The target was GrpE from Sphingomonadaceae, a nucleotide exchange factor for the chaperone DnaK.

Target sequence: MNHNDNPRKEYQTPANIVSDEKLDHETKMELLESWKADLQSMKDANAEGSEEDPDSAKREESLSDEMLLVNKAIETLQDKANN

The site was mostly helical, with one stretch running from the loop residue T13 through A15 to S19, and another from E61 and D65 past L68, L69 and K72 to K80. All structures and binding effects described here were computed, and none were measured.

The starting design was a 67-residue minibinder: SSLSESQRELLQMIIDSIKQAIENHPKLSKKLQELYEKIMEAAKSGPIDSLSAIEDFYDEFLKILAS

Predicted structure:
Amino acid sequence: MNHNDNPRKEYQTPANIVSDEKLDHETKMELLESWKADLQSMKDANAEGSEEDPDSAKREESLSDEMLLVNKAIETLQDKANN
Amino acid sequence: SSLSESQRELLQMIIDSIKQAIENHPKLSKKLQELYEKIMEAAKSGPIDSLSAIEDFYDEFLKILAS
């Protein structure tokens, strides 16, 4: 089992993927896109239960903030590859 | 304060990540230390009080790491 099973658990922030010299560009993008997909699934699940869980608004905000970090890391890698 | 709990946790996570990056990237450590000090000075001068300010610091962090 490689270190890609759960990038959220393996890397502290998405920025750590950007700076990982052991990974090529395609692998970095795959990890970040996987991270993004996981967060979207978590946001969808949280939204389905929001009326029954008083912490749902806090969790939605936390997931959205983490998604922001992922999207900026993706953008950074895209900008680097095109320049 | 004007930052939510989630936003304060986000800022702390970014600060902690910069500190780890200083240790892990010797060639970048001077620039990363300067960013860390910029964040600490901003917090000292007045509270970091918007998500936009946090985003700007993270953008600077990413620029250094991608350089």

Its helix 3 laid Y58, F61, L62 and L65 around target A15, while E55 and D59 paired with target K72. Near the N-terminus, binder S4 and S6 hydrogen-bonded to target E61 and D65, and L10 rested on D65 and L69.

Once E5Y was introduced, the predicted interaction weakened. Binder E5 had lain against target K58, whereas the tyrosine found no lasting partner. Removing an acid beside a lysine probably cost some attraction.

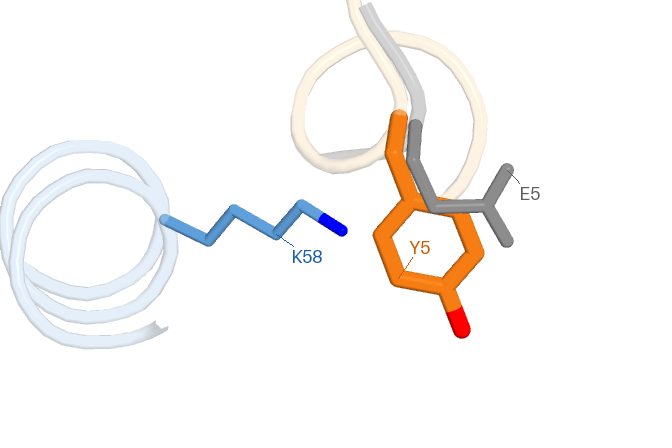
E5Y near target K58, with the old side chain gray, the new one orange and target residues blue. Each close-up shows one of several predicted models, with close polar atoms joined by dashes; only those that persist from model to model count as bonds in the text.

The S4K variant was modelled to bind less tightly than the incumbent. The lysine replaced a hydrogen bond to target E61 with a salt bridge, but binder S6 lost its bond to the target's S62 backbone. An exposed ion pair may have offered little in return.

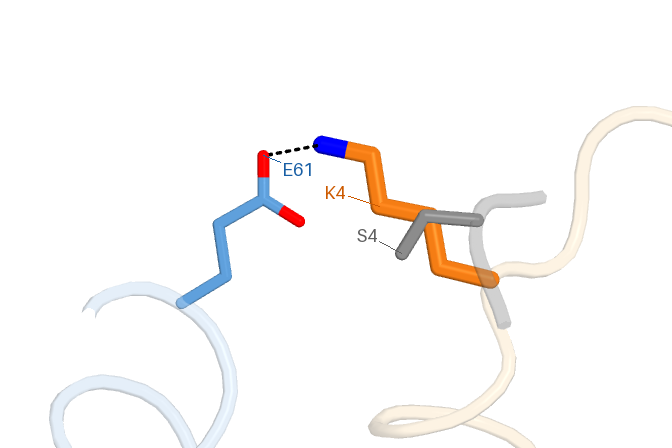
S4K beside target E61.

S17E was expected to raise affinity. The serine in helix 1 had only grazed target Q12 and T13; the longer glutamate settled against T13, and binder L51 gained contact with target L68. Extra reach plausibly outweighed losses at binder S6, M13 and H25. This became the incumbent.

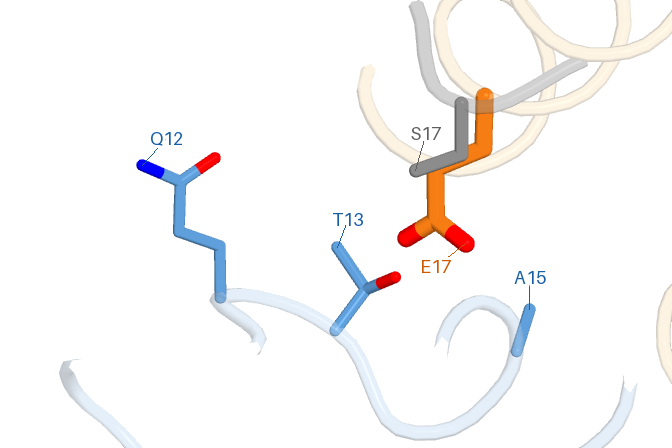
S17E with target Q12, T13 and A15.

With E55A+K63A+L65W+A66D, the predicted interaction weakened sharply. No reliable pose emerged, so the cause was unclear. Binder E55 had lain against target L68 and K72, and L65 against A15 and S19, where tryptophan may have been too bulky.

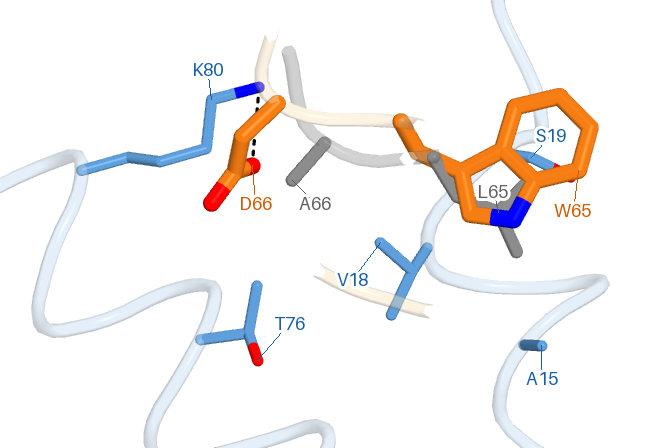
L65W and A66D with target A15, V18, S19, T76 and K80.

The Y58F variant was computed to bind less tightly than the incumbent. The ring still met target L69 and K72, but the hydrogen bond to the A15 backbone disappeared, suggesting that the hydroxyl helped anchor helix 3.

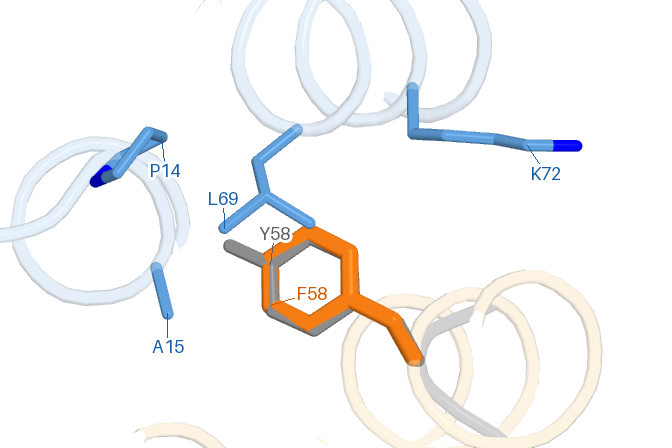
Y58F among target P14, A15, L69 and K72.

S4N+E5M+S6K+I14D was expected to lower affinity. Binder K6 formed salt bridges with target E61 and D65, but N4, M5 and D14 held no partner, and L10 and L51 left the target. The new ion pairs apparently did not cover those losses.

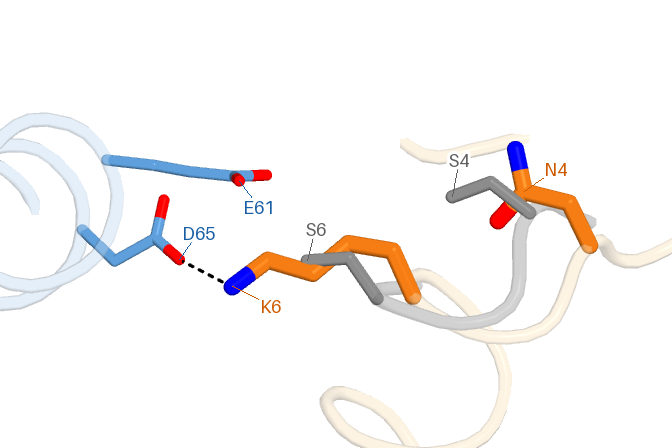
S6K and S4N near target E61 and D65, with the old binder laid onto the new pose.

When E9Y+H25Q+L62W+L65S went in, the modelled interaction weakened. Binder W62 kept the leucine's contacts and added target P14, Q25 met S19, and Y9 found nothing. Binder S65 gave up target A15 and S19, a plausible cost, though not one tested alone.

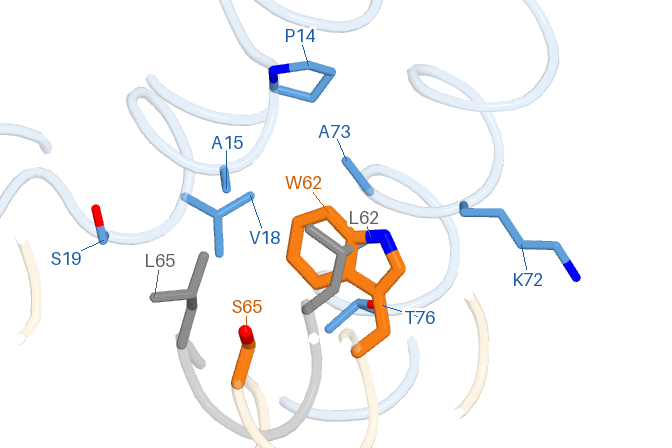
L62W and L65S with target P14, A15, V18, S19, K72, A73 and T76.

The E9L+I14Q+Y58K+S67N variant was predicted to bind far less tightly than the incumbent, and could not be placed with confidence. Of the residues replaced, only binder Y58 had been substantially engaged, making the loss of its ring the likeliest cause.

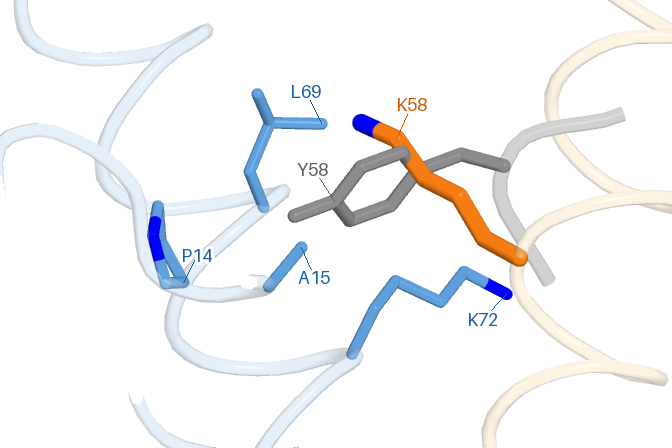
Y58K with target P14, A15, L69 and K72, the variant laid onto the earlier design's pose.

A66I was expected to leave affinity essentially intact. The isoleucine kept the backbone hydrogen bond to target K80 and added contact with V18, T76, L77 and K80. The contacts did not explain why this brought no gain, and the mutation was not kept.

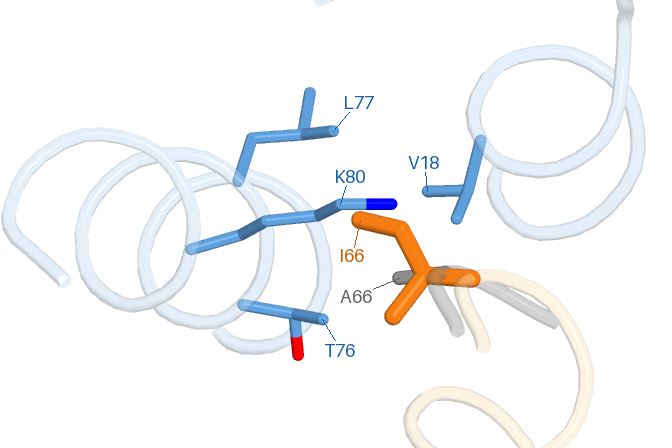
A66I against target V18, T76, L77 and K80.

Once Q7K+E17D+F61M+L65A was introduced, the predicted interaction became much weaker. Binder K7 paired with target E61 and D65, and D17 hydrogen-bonded to T13. However, binder M61 offered target A15 no ring, and A65 no longer reached it. Thinner hydrophobic cover there may have dominated.

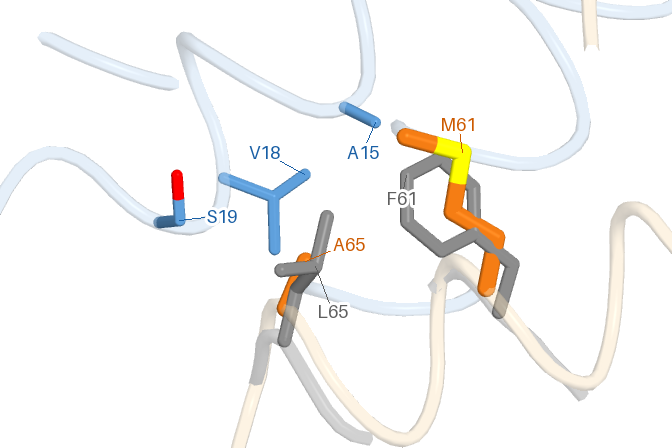
L65A and F61M beside target A15, V18 and S19.

The S6R+L51P+L62F+L65F variant was modelled to bind much less tightly than the incumbent. Binder R6 paired with target D65, but P51 abandoned L68. Both phenylalanines met target A15, and the pose shifted, bringing binder E9 near the like-charged target E61. Either the added bulk or a proline in helix 3 could have been responsible.

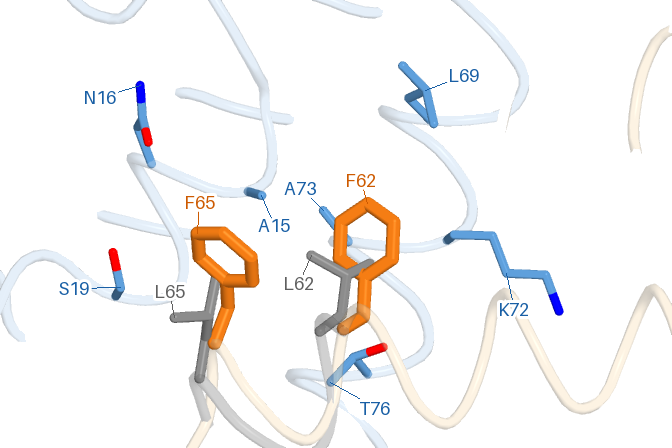
L62F and L65F with target A15, N16, S19, L69, K72, A73 and T76.

L10F+E34K+L51K+E55L was expected to raise affinity. Binder F10 put a larger hydrophobic face on target D65 and L69. K51 left target L68 to form a salt bridge with D65, while L55 covered L68 and released K72; binder K34 stayed off the interface. Matching charge to charge and leucine to leucine made chemical sense, although no mutation could be credited alone. Despite losing polar contacts at binder S4, E5 and S6, this became the incumbent.

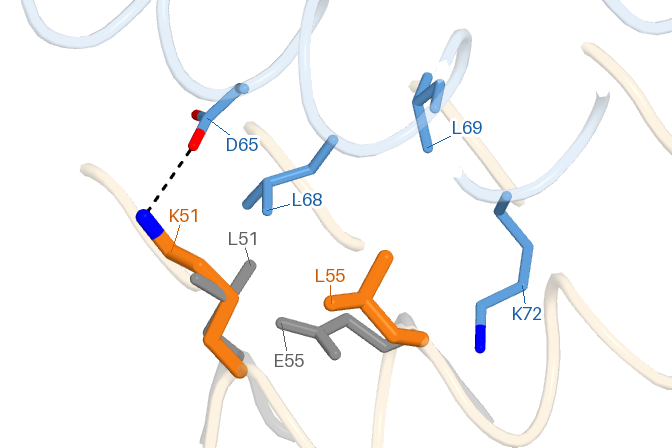
E55L and L51K with target D65, L68, L69 and K72.

With A66I on this new background, the predicted interaction persisted about unaltered. The isoleucine leaned on target T76 and K80 and retained the backbone bond to K80, so side-chain size again seemed unimportant there. The alanine stayed.

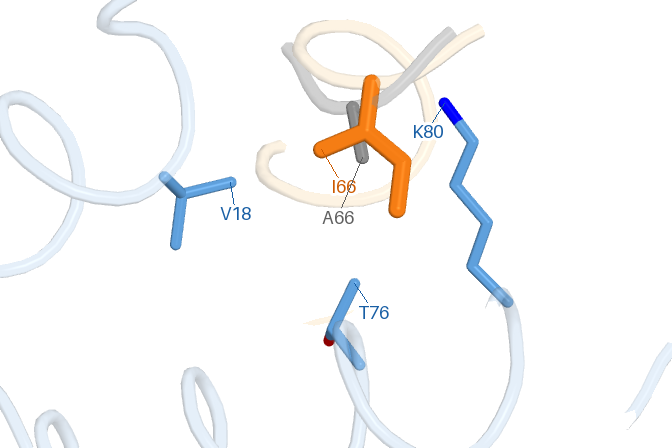
A66I near target V18, T76 and K80.

The F10L+E17S+K34E+L55E variant was computed to bind far less tightly than the incumbent. These reversions left only binder K51 differing from the start. L10 and S17 touched the same target residues as before, E55 regained target K72, and the S4 and S6 hydrogen bonds returned. The contacts hardly explained the drop, but K51 alone was evidently insufficient.

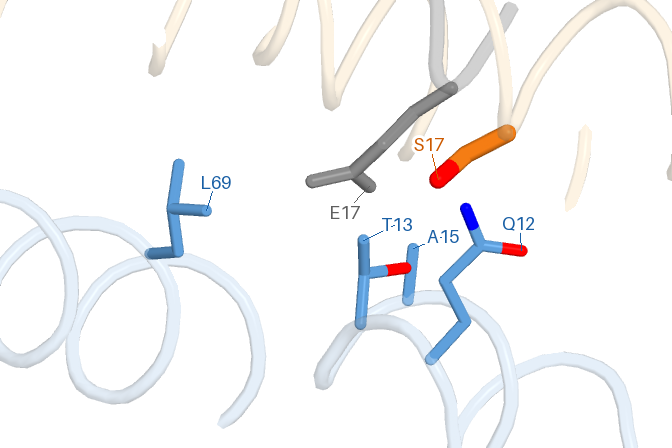
E17S with target Q12, T13, A15 and L69.

L65P was expected to lower affinity greatly. The proline lost the leucine's hold on target A15 and S19, and neighboring binder A66 lost its bond to target K80. Lacking an amide hydrogen, proline probably also distorted the end of helix 3.

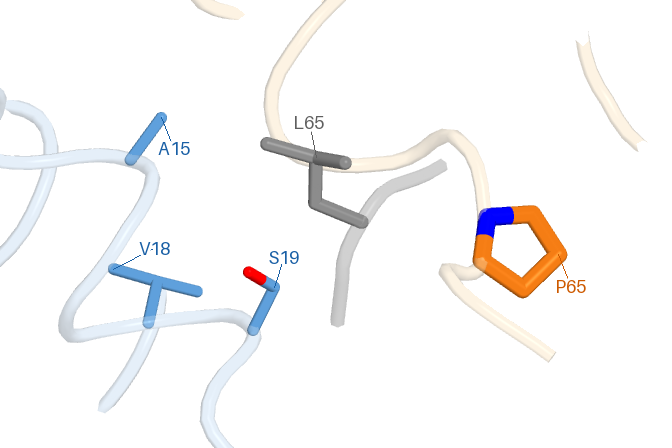
L65P opposite target A15, V18 and S19.

Once F10L+E17S+Q20S+D49N was introduced, the modelled interaction weakened markedly. Binder S17 hydrogen-bonded to target T13 and N16, S20 met Q12, and N49 remained unengaged, while L55 came off target L68 and A66 lost K80. Shrinking binder positions 10 and 17 together had again accompanied a large drop, suggesting that at least one needed its size.

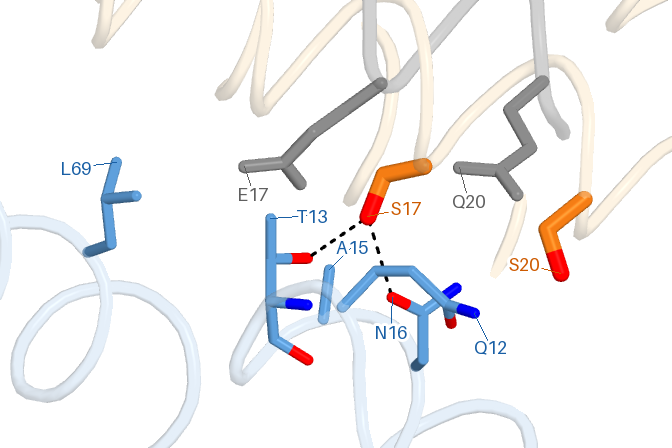
E17S and Q20S with target Q12, T13, A15, N16 and L69.

The I14W+D59G+L62F+K63L variant was predicted to bind far less tightly than the incumbent. Binder F62 added target P14 and V18, and L63 reached T76, but W14 found no partner and Y58 lost target K72. Crowding by the phenylalanine, or helix destabilization by G59, may have offset the added contact.

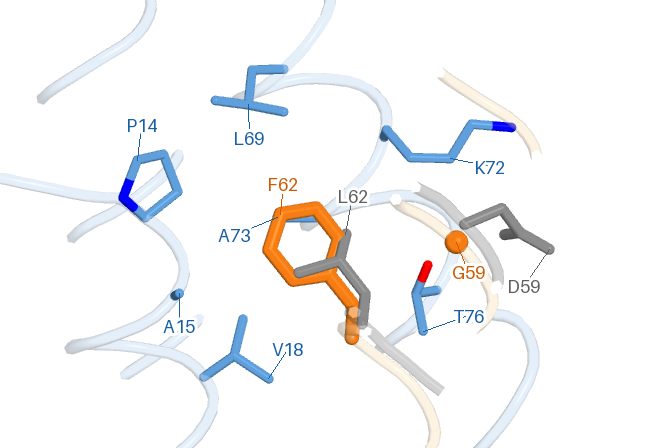
L62F and D59G with target P14, A15, V18, L69, K72, A73 and T76.

Y58K by itself was expected to lower affinity substantially. The binder's lysine kept target L69 but lost K72, and binder L62 slipped off A73. A flexible cation near target K72 was presumably a poor substitute for a ring that could lie along it.

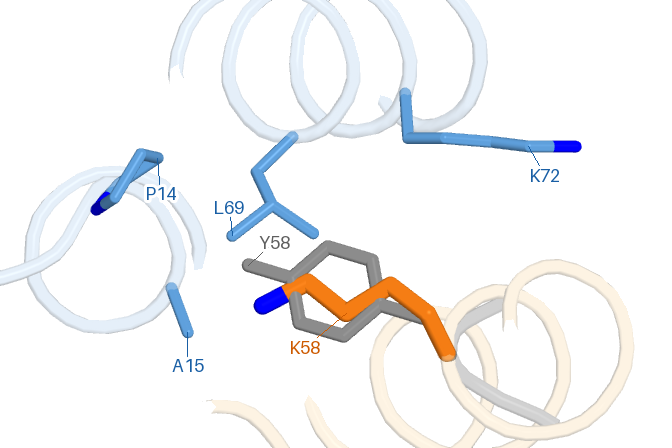
Y58K among target P14, A15, L69 and K72.

With I14F, the predicted interaction weakened. The isoleucine had just brushed target L69; the phenylalanine made no lasting contact, and binder Y58 lost target K72. The ring may have disturbed packing within the binder.

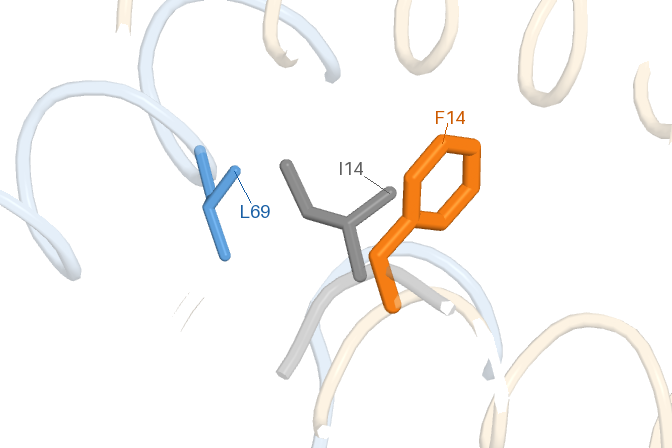
I14F near target L69.

The best design overall therefore carried L10F+S17E+E34K+L51K+E55L. It had a confidently modelled interface and was predicted to bind far better than the start.

Final sequence: SSLSESQREFLQMIIDEIKQAIENHPKLSKKLQKLYEKIMEAAKSGPIDSKSAILDFYDEFLKILAS

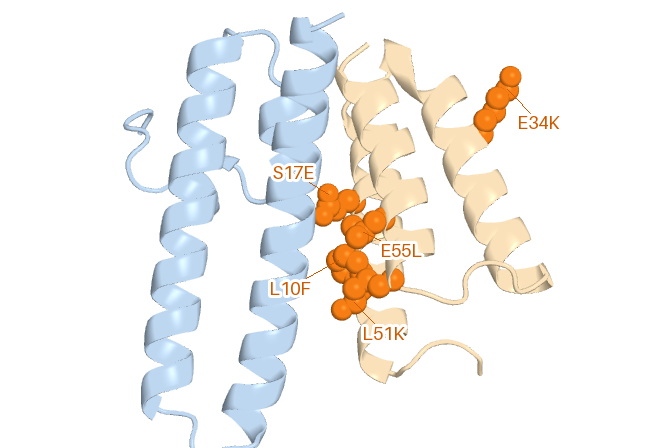
The final complex, with the target pale blue, the binder pale orange and side chains that differ from the start as orange spheres.

For this target, the predictions favored a hydrophobic face on binder helix 3: Y58 against target L69 and K72, with F61, L62 and L65 around target A15. Tyrosine at 58 outperformed both phenylalanine and lysine. Around that core they favored a glutamate at binder 17 reaching target T13 and, as a group, a phenylalanine at 10 over target L69, a lysine at 51 for target D65 and a leucine at 55 for target L68. Binder 66 accepted alanine or isoleucine, its backbone bonding to target K80 either way.

The predictions disfavored proline at binder 65 and aromatic residues at 5 and 14. Aromatics at 62 and other replacements at 65 also fared poorly, though always alongside other mutations. New salt bridges from binder positions 4, 6 or 7 to target E61 and D65 never accompanied a gain in predicted affinity.